The target was thioredoxin from a flowering plant, a small protein that reduces disulfide bonds in other proteins. Its binding site was a patch of loops flanked by helices, and the binder was a nanobody.

Target sequence: MGSSLSSSSTGDSSESSRVQAIHSSGEWRNHFNSLKNSSQLIVIDFTATWCGPCKMMAPIFADLAEKFTDVVFVKIDVDELMDVSREFGVQAMPTFVLLKQGKEVDKVVGAKKDELEKKIEMHRTPGC

Starting nanobody: EVQLLESGGGEVQPGGSLRLSCAASGFSVGTTTMSWYRQAPGKQREWVSTITKGGWLLYAESVKGRFTISRDNAKNTLYLQMSSLRAEDTAVYYCAKVVKIRNSRPGELDSIDYWGQGTLVTVKP

A model of the two together, with the target as the first chain:
């Protein structure tokens, strides 16, 4: 019995996450500075490995990143970037902060999928 | 060897208060990210609160404003002060030590946690 030979995948990009993880204060500063001159909405997921609701929201956040390609999606682990997370006043988790040109325009506290999607739609910059 | 022993659970009326304790040994609570979790009958374990190794206090939305996490480094003990208790707070409460693996990314690979045996909190109907 001959086995079928699998053909190579064509130019299908790997399922690389559109969610950009920031792991250091230097990375954050560089990323933030590059985005201050952009009109794009930025959504920050403040997350942690010990936070169950944050883990439940992670695939949802990734799905939103695939849906809204005109929006920048960022995740920050509060244990890694404690100073940045404190600057945004994070006290309950998960917290999603919506930024435009370096300013907070909205916030979602809690694992509220529908509220997050609605606020992203409300604040995003329309594409060309 | 890491050991965690929770205590302070019991029965309480709605609106009441309790303080849970977690006596730790084998490591210093003052230099470690520590969490409280709870598990209600028939439900999955859920996160309640964390104090990071830098002393930052974080809460699940459902308990923010009612629960306070703290620690006493001299006694090597973690605390959870619970107030305005509700029926949905009934659960076994677990103390946990959060350990991050250096070669793992946060949010993509879970940290290794150490757990206590739990202490039961019952809020009467």
């Amino acid at each position: 019995m001959g086995s079928s030979l699998s053909s190579s995948s064509t130019g299908d990009s790997s399922e690389s996450s559109r969610v950009q993880a920031i792991h250091s204060s230097g990375e954050w500063r560089n990323h933030f500075n590059s985005l201050k001159n952009s009109s794009q909405l930025i959504v920050i997921d403040f997350t942690a490995t010990w936070c169950g609701p944050c883990k439940m929201m992670a695939p949802i956040f990734a799905d939103l990143a695939e849906k809204f390609t005109d929006v920048v999606f960022v995740k920050i682990d509060v244990d890694e970037l404690m100073d940045v997370s404190r600057e945004f006043g994070v006290q309950a988790m998960p917290t999603f902060v919506l930024l435009k040109q370096g300013k907070e325009v909205d916030k979602v506290v809690g694992a509220k999928k529908d509220e997050l999607e609605k606020k992203i739609e409300m604040h995003r910059t329309p594409g060309c | 060897e890491v050991q965690l022993l929770e205590s302070g659970g019991g029965e309480v009326q709605p609106g009441g208060s309790l303080r849970l304790s977690c006596a730790a040994s084998g490591f210093s609570v003052g230099t470690t990210t520590m969490s409280w979790y709870r598990q209600a009958p028939g439900k999955q374990r859920e996160w309640v609160s964390t104090i990071t190794k830098g002393g930052w206090l974080l809460y699940a939305e459902s308990v923010k404003g009612r629960f306070t996490i703290s620690r006493d480094n001299a006694k090597n003990t973690l605390y959870l002060q619970m107030s305005s208790l509700r029926a949905e707070d009934t659960a076994v409460y677990y103390c946990a030590k959060v350990v991050k693996i250096r070669n793992s990314r946060p949010g993509e690979l879970d940290s290794i946690d150490y757990w206590g045996q739990g202490t039961l909190v019952t809020v009467k109907p």

Numbering runs sequentially along each chain and follows no antibody scheme. The site centred on the target's Trp50, with the nonpolar Val78, Met82, Val90 and Met93 nearby and the charged Lys55, Asp79, Arg86 and Lys112 around them. All structures and effects on binding were computed, not measured. Each variant was made from the best design so far, the incumbent, and compared with it.

The first change, S111Q, replaced a CDR3 serine that hydrogen-bonded to the target's Thr49. Predicted affinity stood below that of the starting design, which remained the incumbent. The variant could not be placed reliably on the target, but glutamine may have been too long for a bond made at serine's short reach.

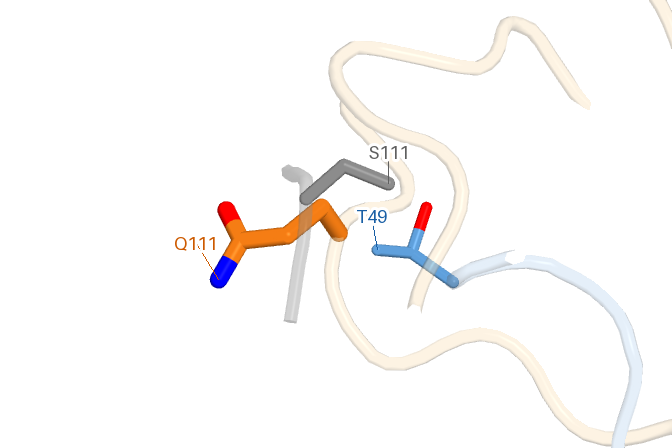
S111Q beside the target's Thr49, overlaid on the earlier pose, with the old side chain gray, the new one orange and target residues blue. The close-ups each come from a single predicted structure, whose polar contacts are dashed; the text counts only contacts that most of the models share.

T52R altered a CDR2 threonine that only grazed the target's Asp79 and Met82. Introducing it was predicted to lower binding. No trustworthy complex emerged, so although arginine might in principle have paired with Asp79, it perhaps lacked the room.

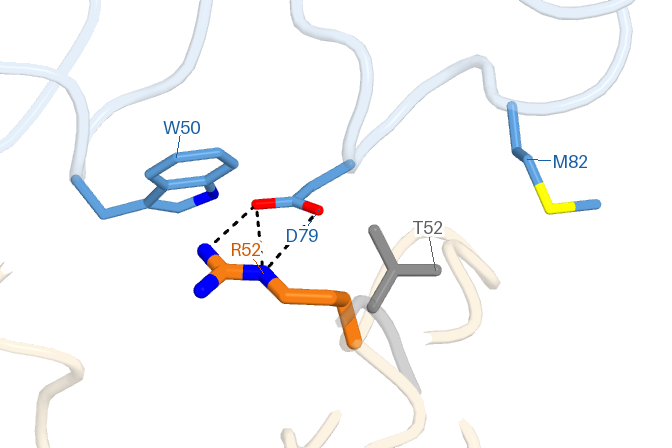
T52R with the target's Trp50, Asp79 and Met82.

T50F enlarged the binder's Thr50, a CDR2 residue resting against the target's Trp50. Modelled affinity was compromised, and the binding geometry became uncertain. Aromatic rings can stack well, but the binder's Tyr37, Trp47, Leu58 and Val98 already surrounded this tryptophan and probably left little space for another ring.

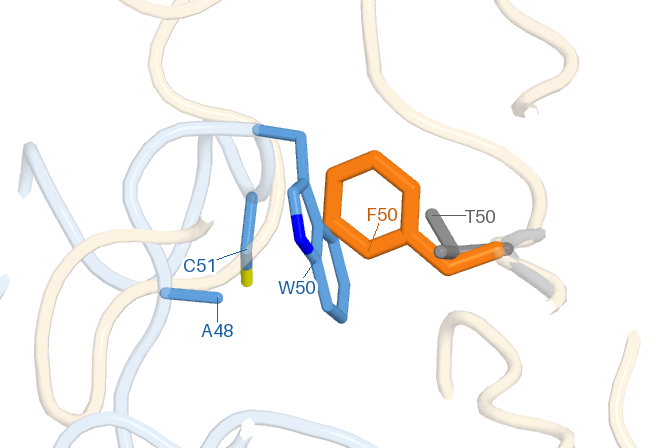
T50F overlaid on the earlier pose, with the target's Ala48, Trp50 and Cys51.

T50F+S111L paired the same change beside the target's Trp50 with removal of the hydroxyl that bonded to its Thr49. If tested, this variant would be expected to come out behind the incumbent. It gave no dependable structure, and crowding, the missing hydrogen bond or both could have been responsible.

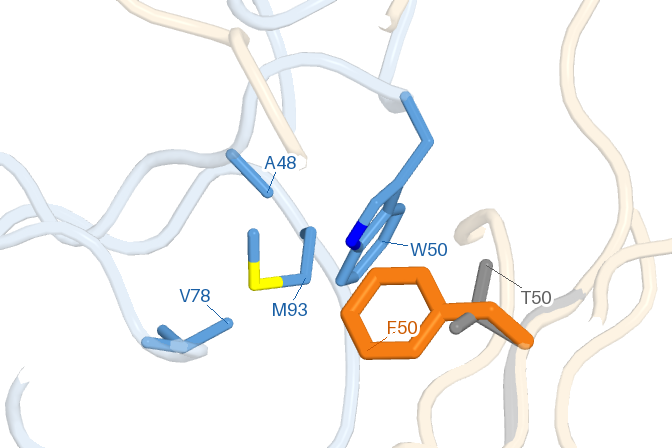
T50F from T50F+S111L, overlaid on the earlier pose, with the target's Ala48, Trp50, Val78 and Met93.

L58P replaced a CDR2 leucine nestled among the target's Trp50, Val90, Gln91 and Met93. The prediction read as a probable loss in affinity, with no settled binding mode. Proline offers less nonpolar reach and restricts the backbone, so it may also have disturbed the binder's neighbouring Tyr59, whose main chain hydrogen-bonded to that of the target's Gln91 and Met93.

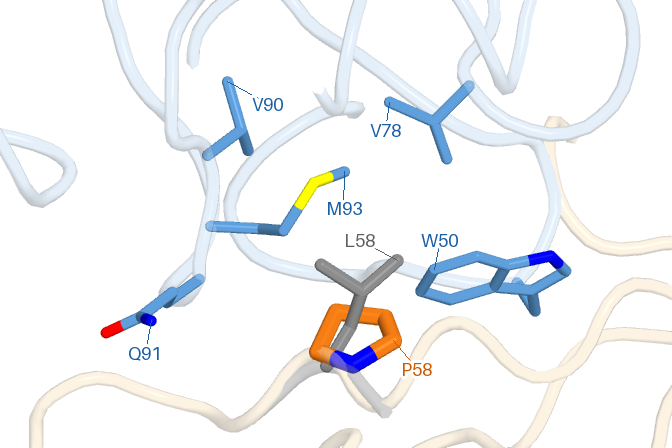
L58P overlaid on the earlier pose, with the target's Trp50, Val78, Val90, Gln91 and Met93.

W56Y exchanged aromatic residues in CDR2, where tryptophan lay against the target's Val78, Met82, Ser85, Arg86 and Val90. With this change built in, the nanobody was predicted to be a far tighter partner, and it became the incumbent. Tyr56 still covered the target's helical Met82, Ser85 and Arg86, and added hydrogen bonds to the backbone of Ser85 and Val90. Either those bonds or the easier fit of a smaller side chain could have helped, and this variant alone could not separate them.

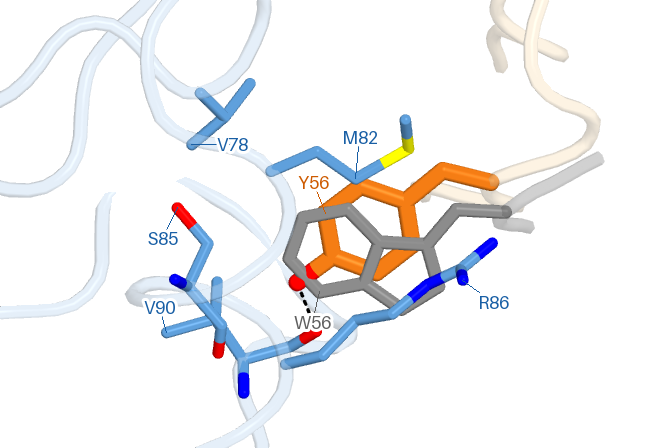
W56Y with the target's Val78, Met82, Ser85, Arg86 and Val90.

P106H changed a CDR3 proline that had no lasting contact with the target. Computed affinity stood about level with the incumbent's, and the change was not kept. Histidine found no steady partner either, which suggested a tolerant position. Elsewhere, the binder's Glu61 lost touch with the target's Val109 at no evident cost.

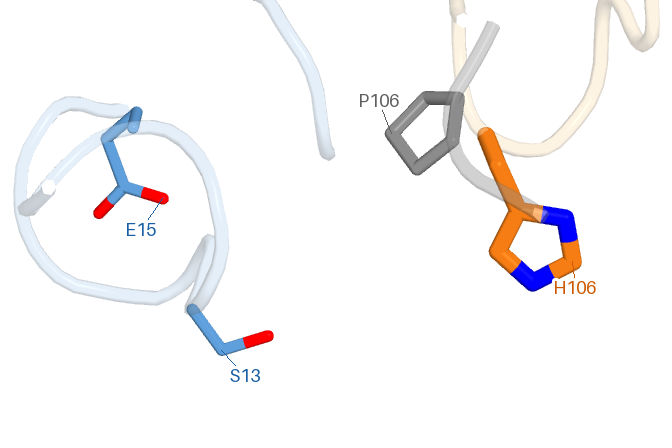
P106H with the target's Ser13 and Glu15.

L58F put a ring in place of the leucine, which now touched the target's Trp50, Val78, Val90, Gln91 and Met93. Introducing it lowered predicted binding. Phenylalanine reached the same five residues, but its neighbours shifted. The binder's Tyr56 lost its hold on the target's Ser85 and Val90 and bonded to Asp83 instead, while the binder's Thr52 settled against the target's Met82. The extra bulk seemed to have altered how CDR2 was seated.

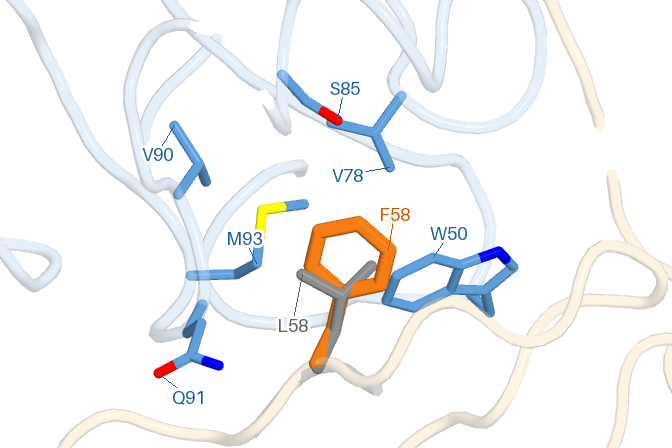
L58F with the target's Trp50, Val78, Ser85, Val90, Gln91 and Met93.

Y59R+D110L changed the tyrosine whose backbone paired with the target's Gln91 and Met93, along with a CDR3 aspartate that had no stable target contact in the incumbent. Predicted affinity was weakened. Arg59 preserved the pairing, added a bond to the Gln91 backbone and touched the target's Ala92, while Leu110 stayed unengaged. The binder's Lys64, however, no longer lay against Gln91. Placing arginine near that lysine may have been unfavorable, but neither change was tried alone.

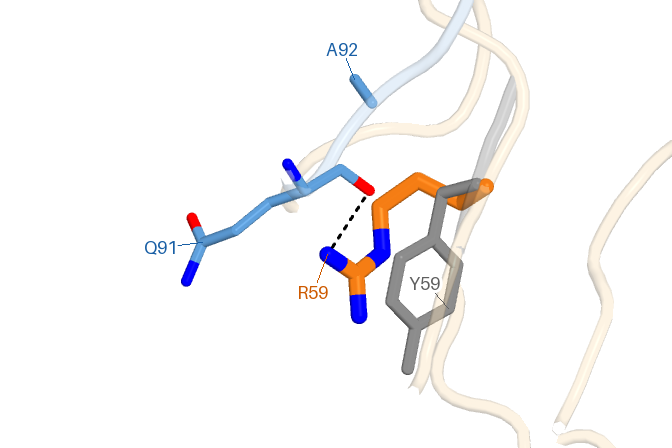
Y59R from Y59R+D110L, with the target's Gln91 and Ala92.

T33H replaced a CDR1 threonine that lightly brushed the target's Trp50 and Asp79. In a test, it would be expected to finish far behind the incumbent. The model offered no convincing placement, possibly because a rigid imidazole ring could not fit where the small threonine had sat.

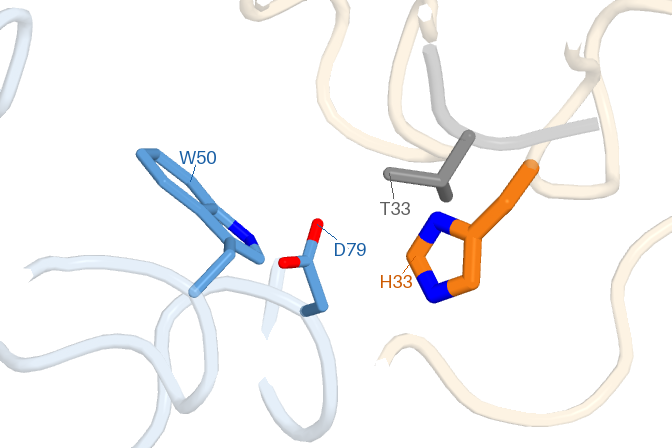
T33H with the target's Trp50 and Asp79.

Y56M replaced the tyrosine that covered the target's Met82, Ser85 and Arg86 and bonded to the nearby backbone. The computed result suggested no real difference, so tyrosine stayed. Methionine lay against the same three residues without the hydrogen bonds. Tyrosine's advantage over tryptophan therefore probably owed more to size and fit than to its hydroxyl.

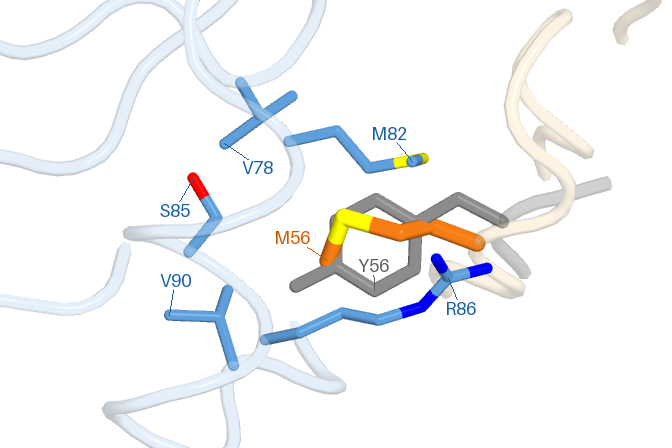
Y56M with the target's Val78, Met82, Ser85, Arg86 and Val90.

N103Y changed a CDR3 asparagine with no persistent target contact. Carrying it, the nanobody was modelled as a much looser partner, without a well-defined position on the target. The contacts did not explain this, though an effect on loop shape was possible.

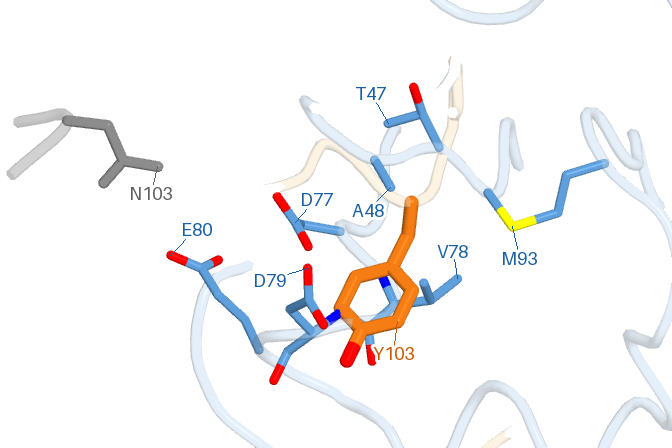
N103Y overlaid on the earlier pose, with the target's Thr47, Ala48, Asp77, Val78, Asp79, Glu80 and Met93.

T33H+L58F combined changes to the threonine skimming the target's Trp50 and Asp79 and the leucine in its nonpolar patch. Predicted affinity stood far below the incumbent's. The nanobody docked differently, with His33 against the target's Trp50, and Phe58 retaining Trp50, Gln91 and Met93 but losing Val78 and Val90. Each change had been unfavorable alone, and together their bulk plausibly displaced the binder.

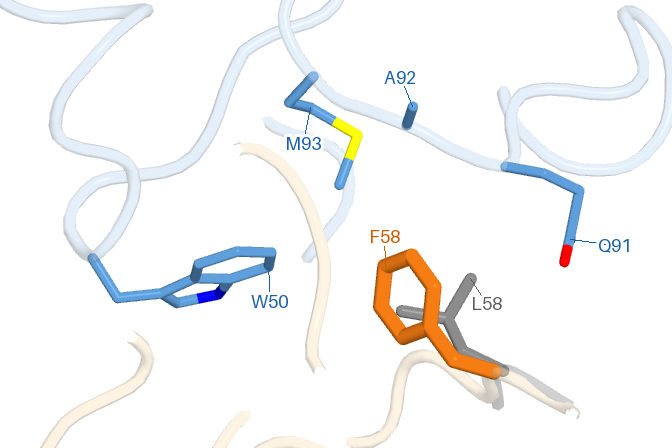
L58F from T33H+L58F, with the old binder overlaid on the new pose and the target's Trp50, Gln91, Ala92 and Met93 drawn.

T50I+G54M altered two CDR2 residues, the threonine against the target's Trp50 and a glycine at the fringe of its Met82 and Arg86. Introducing the pair was predicted to lower binding sharply, and no reliable arrangement was found. Isoleucine may have crowded the tryptophan, or the loop may have needed glycine's flexibility, but the two effects could not be separated.

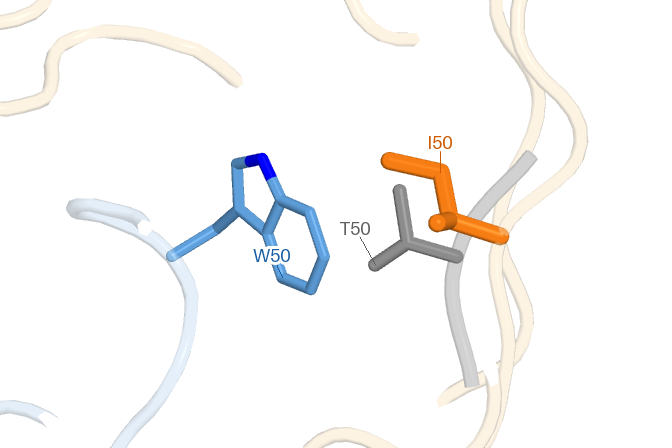
T50I from T50I+G54M, with the target's Trp50.

K100L replaced a CDR3 lysine that leaned on the target's Asp79. Modelled affinity was improved, and the variant became the incumbent. Leu100 kept that contact, while the binder's Gly107 gained a backbone hydrogen bond to the target's His23 and the binder's Leu109 met the target's Asp77. The lysine's original salt bridges to Asp77 and Asp79 had already disappeared before this change. Its charge was thus probably dispensable, and leucine may have let the loop settle better.

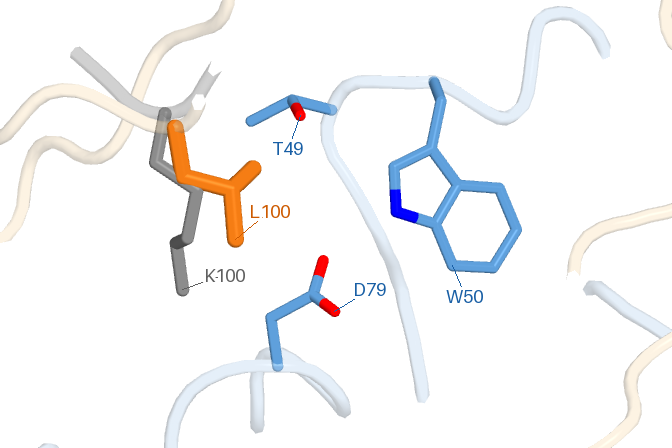
K100L with the target's Thr49, Trp50 and Asp79, the old binder overlaid on the new pose.

G107V+L109D changed the CDR3 glycine bonded to the target's His23 and the leucine lying against its Asp77 and Glu80. If tested, this variant would be expected to come out ahead, and it became the incumbent. Asp109 formed a salt bridge with the target's Lys55, while Val107 merely brushed its Thr49. The binder's Ser111 gained packing and a hydrogen bond to the backbone of Thr49, although the binder's Arg102 lost a salt bridge to the target's Glu80. Trading a leucine among acids for a complementary charge pair was a plausible benefit, but neither change could be credited alone.

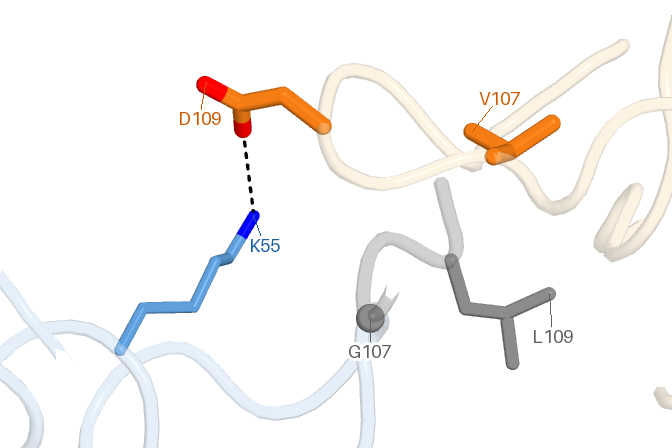
G107V+L109D with the target's Lys55, the old binder overlaid on the new pose.

The best design overall carried W56Y+K100L+G107V+L109D. Its interface was modelled with confidence, and its predicted binding was far better than the starting nanobody's.

Final sequence: EVQLLESGGGEVQPGGSLRLSCAASGFSVGTTTMSWYRQAPGKQREWVSTITKGGYLLYAESVKGRFTISRDNAKNTLYLQMSSLRAEDTAVYYCAKVVLIRNSRPVEDDSIDYWGQGTLVTVKP

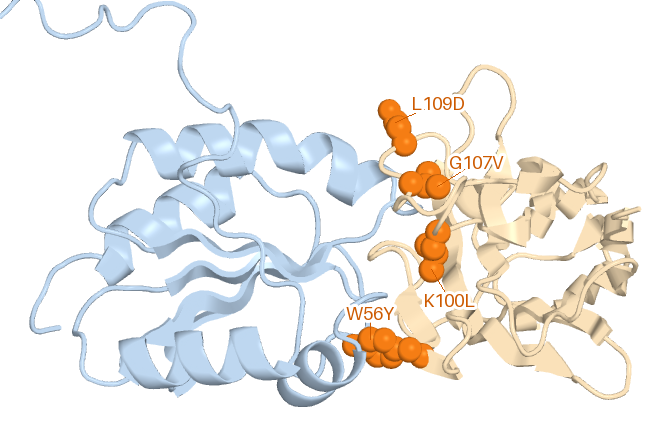
The whole final complex, with the target pale blue, the binder pale orange and side chains that differ from the start as orange spheres.

Taken together, the predictions favored a binder that enclosed the target's Trp50 with Tyr37, Trp47, Thr50, Leu58 and Val98. Alongside these, the binder's Tyr59 paired its backbone with the target's Gln91 and Met93, and framework residues Glu61 and Lys64 engaged the target's Lys112 and Gln91, respectively. Binder position 56 did best with tyrosine or methionine against the helix, and position 58 with leucine. In CDR3, the preferred combination was Leu100 against the target's Asp79, Val107 together with an acidic residue at 109 facing the target's Lys55, and a small, polar Ser111 at the target's Thr49.

The predictions mostly disfavored added bulk near the centre of the site. The choices to avoid in the binder were larger replacements for Thr33, Thr50, Thr52 and Ser111, tryptophan at 56, and phenylalanine or proline at 58, as well as tyrosine at 103, even though the asparagine there made no steady contact.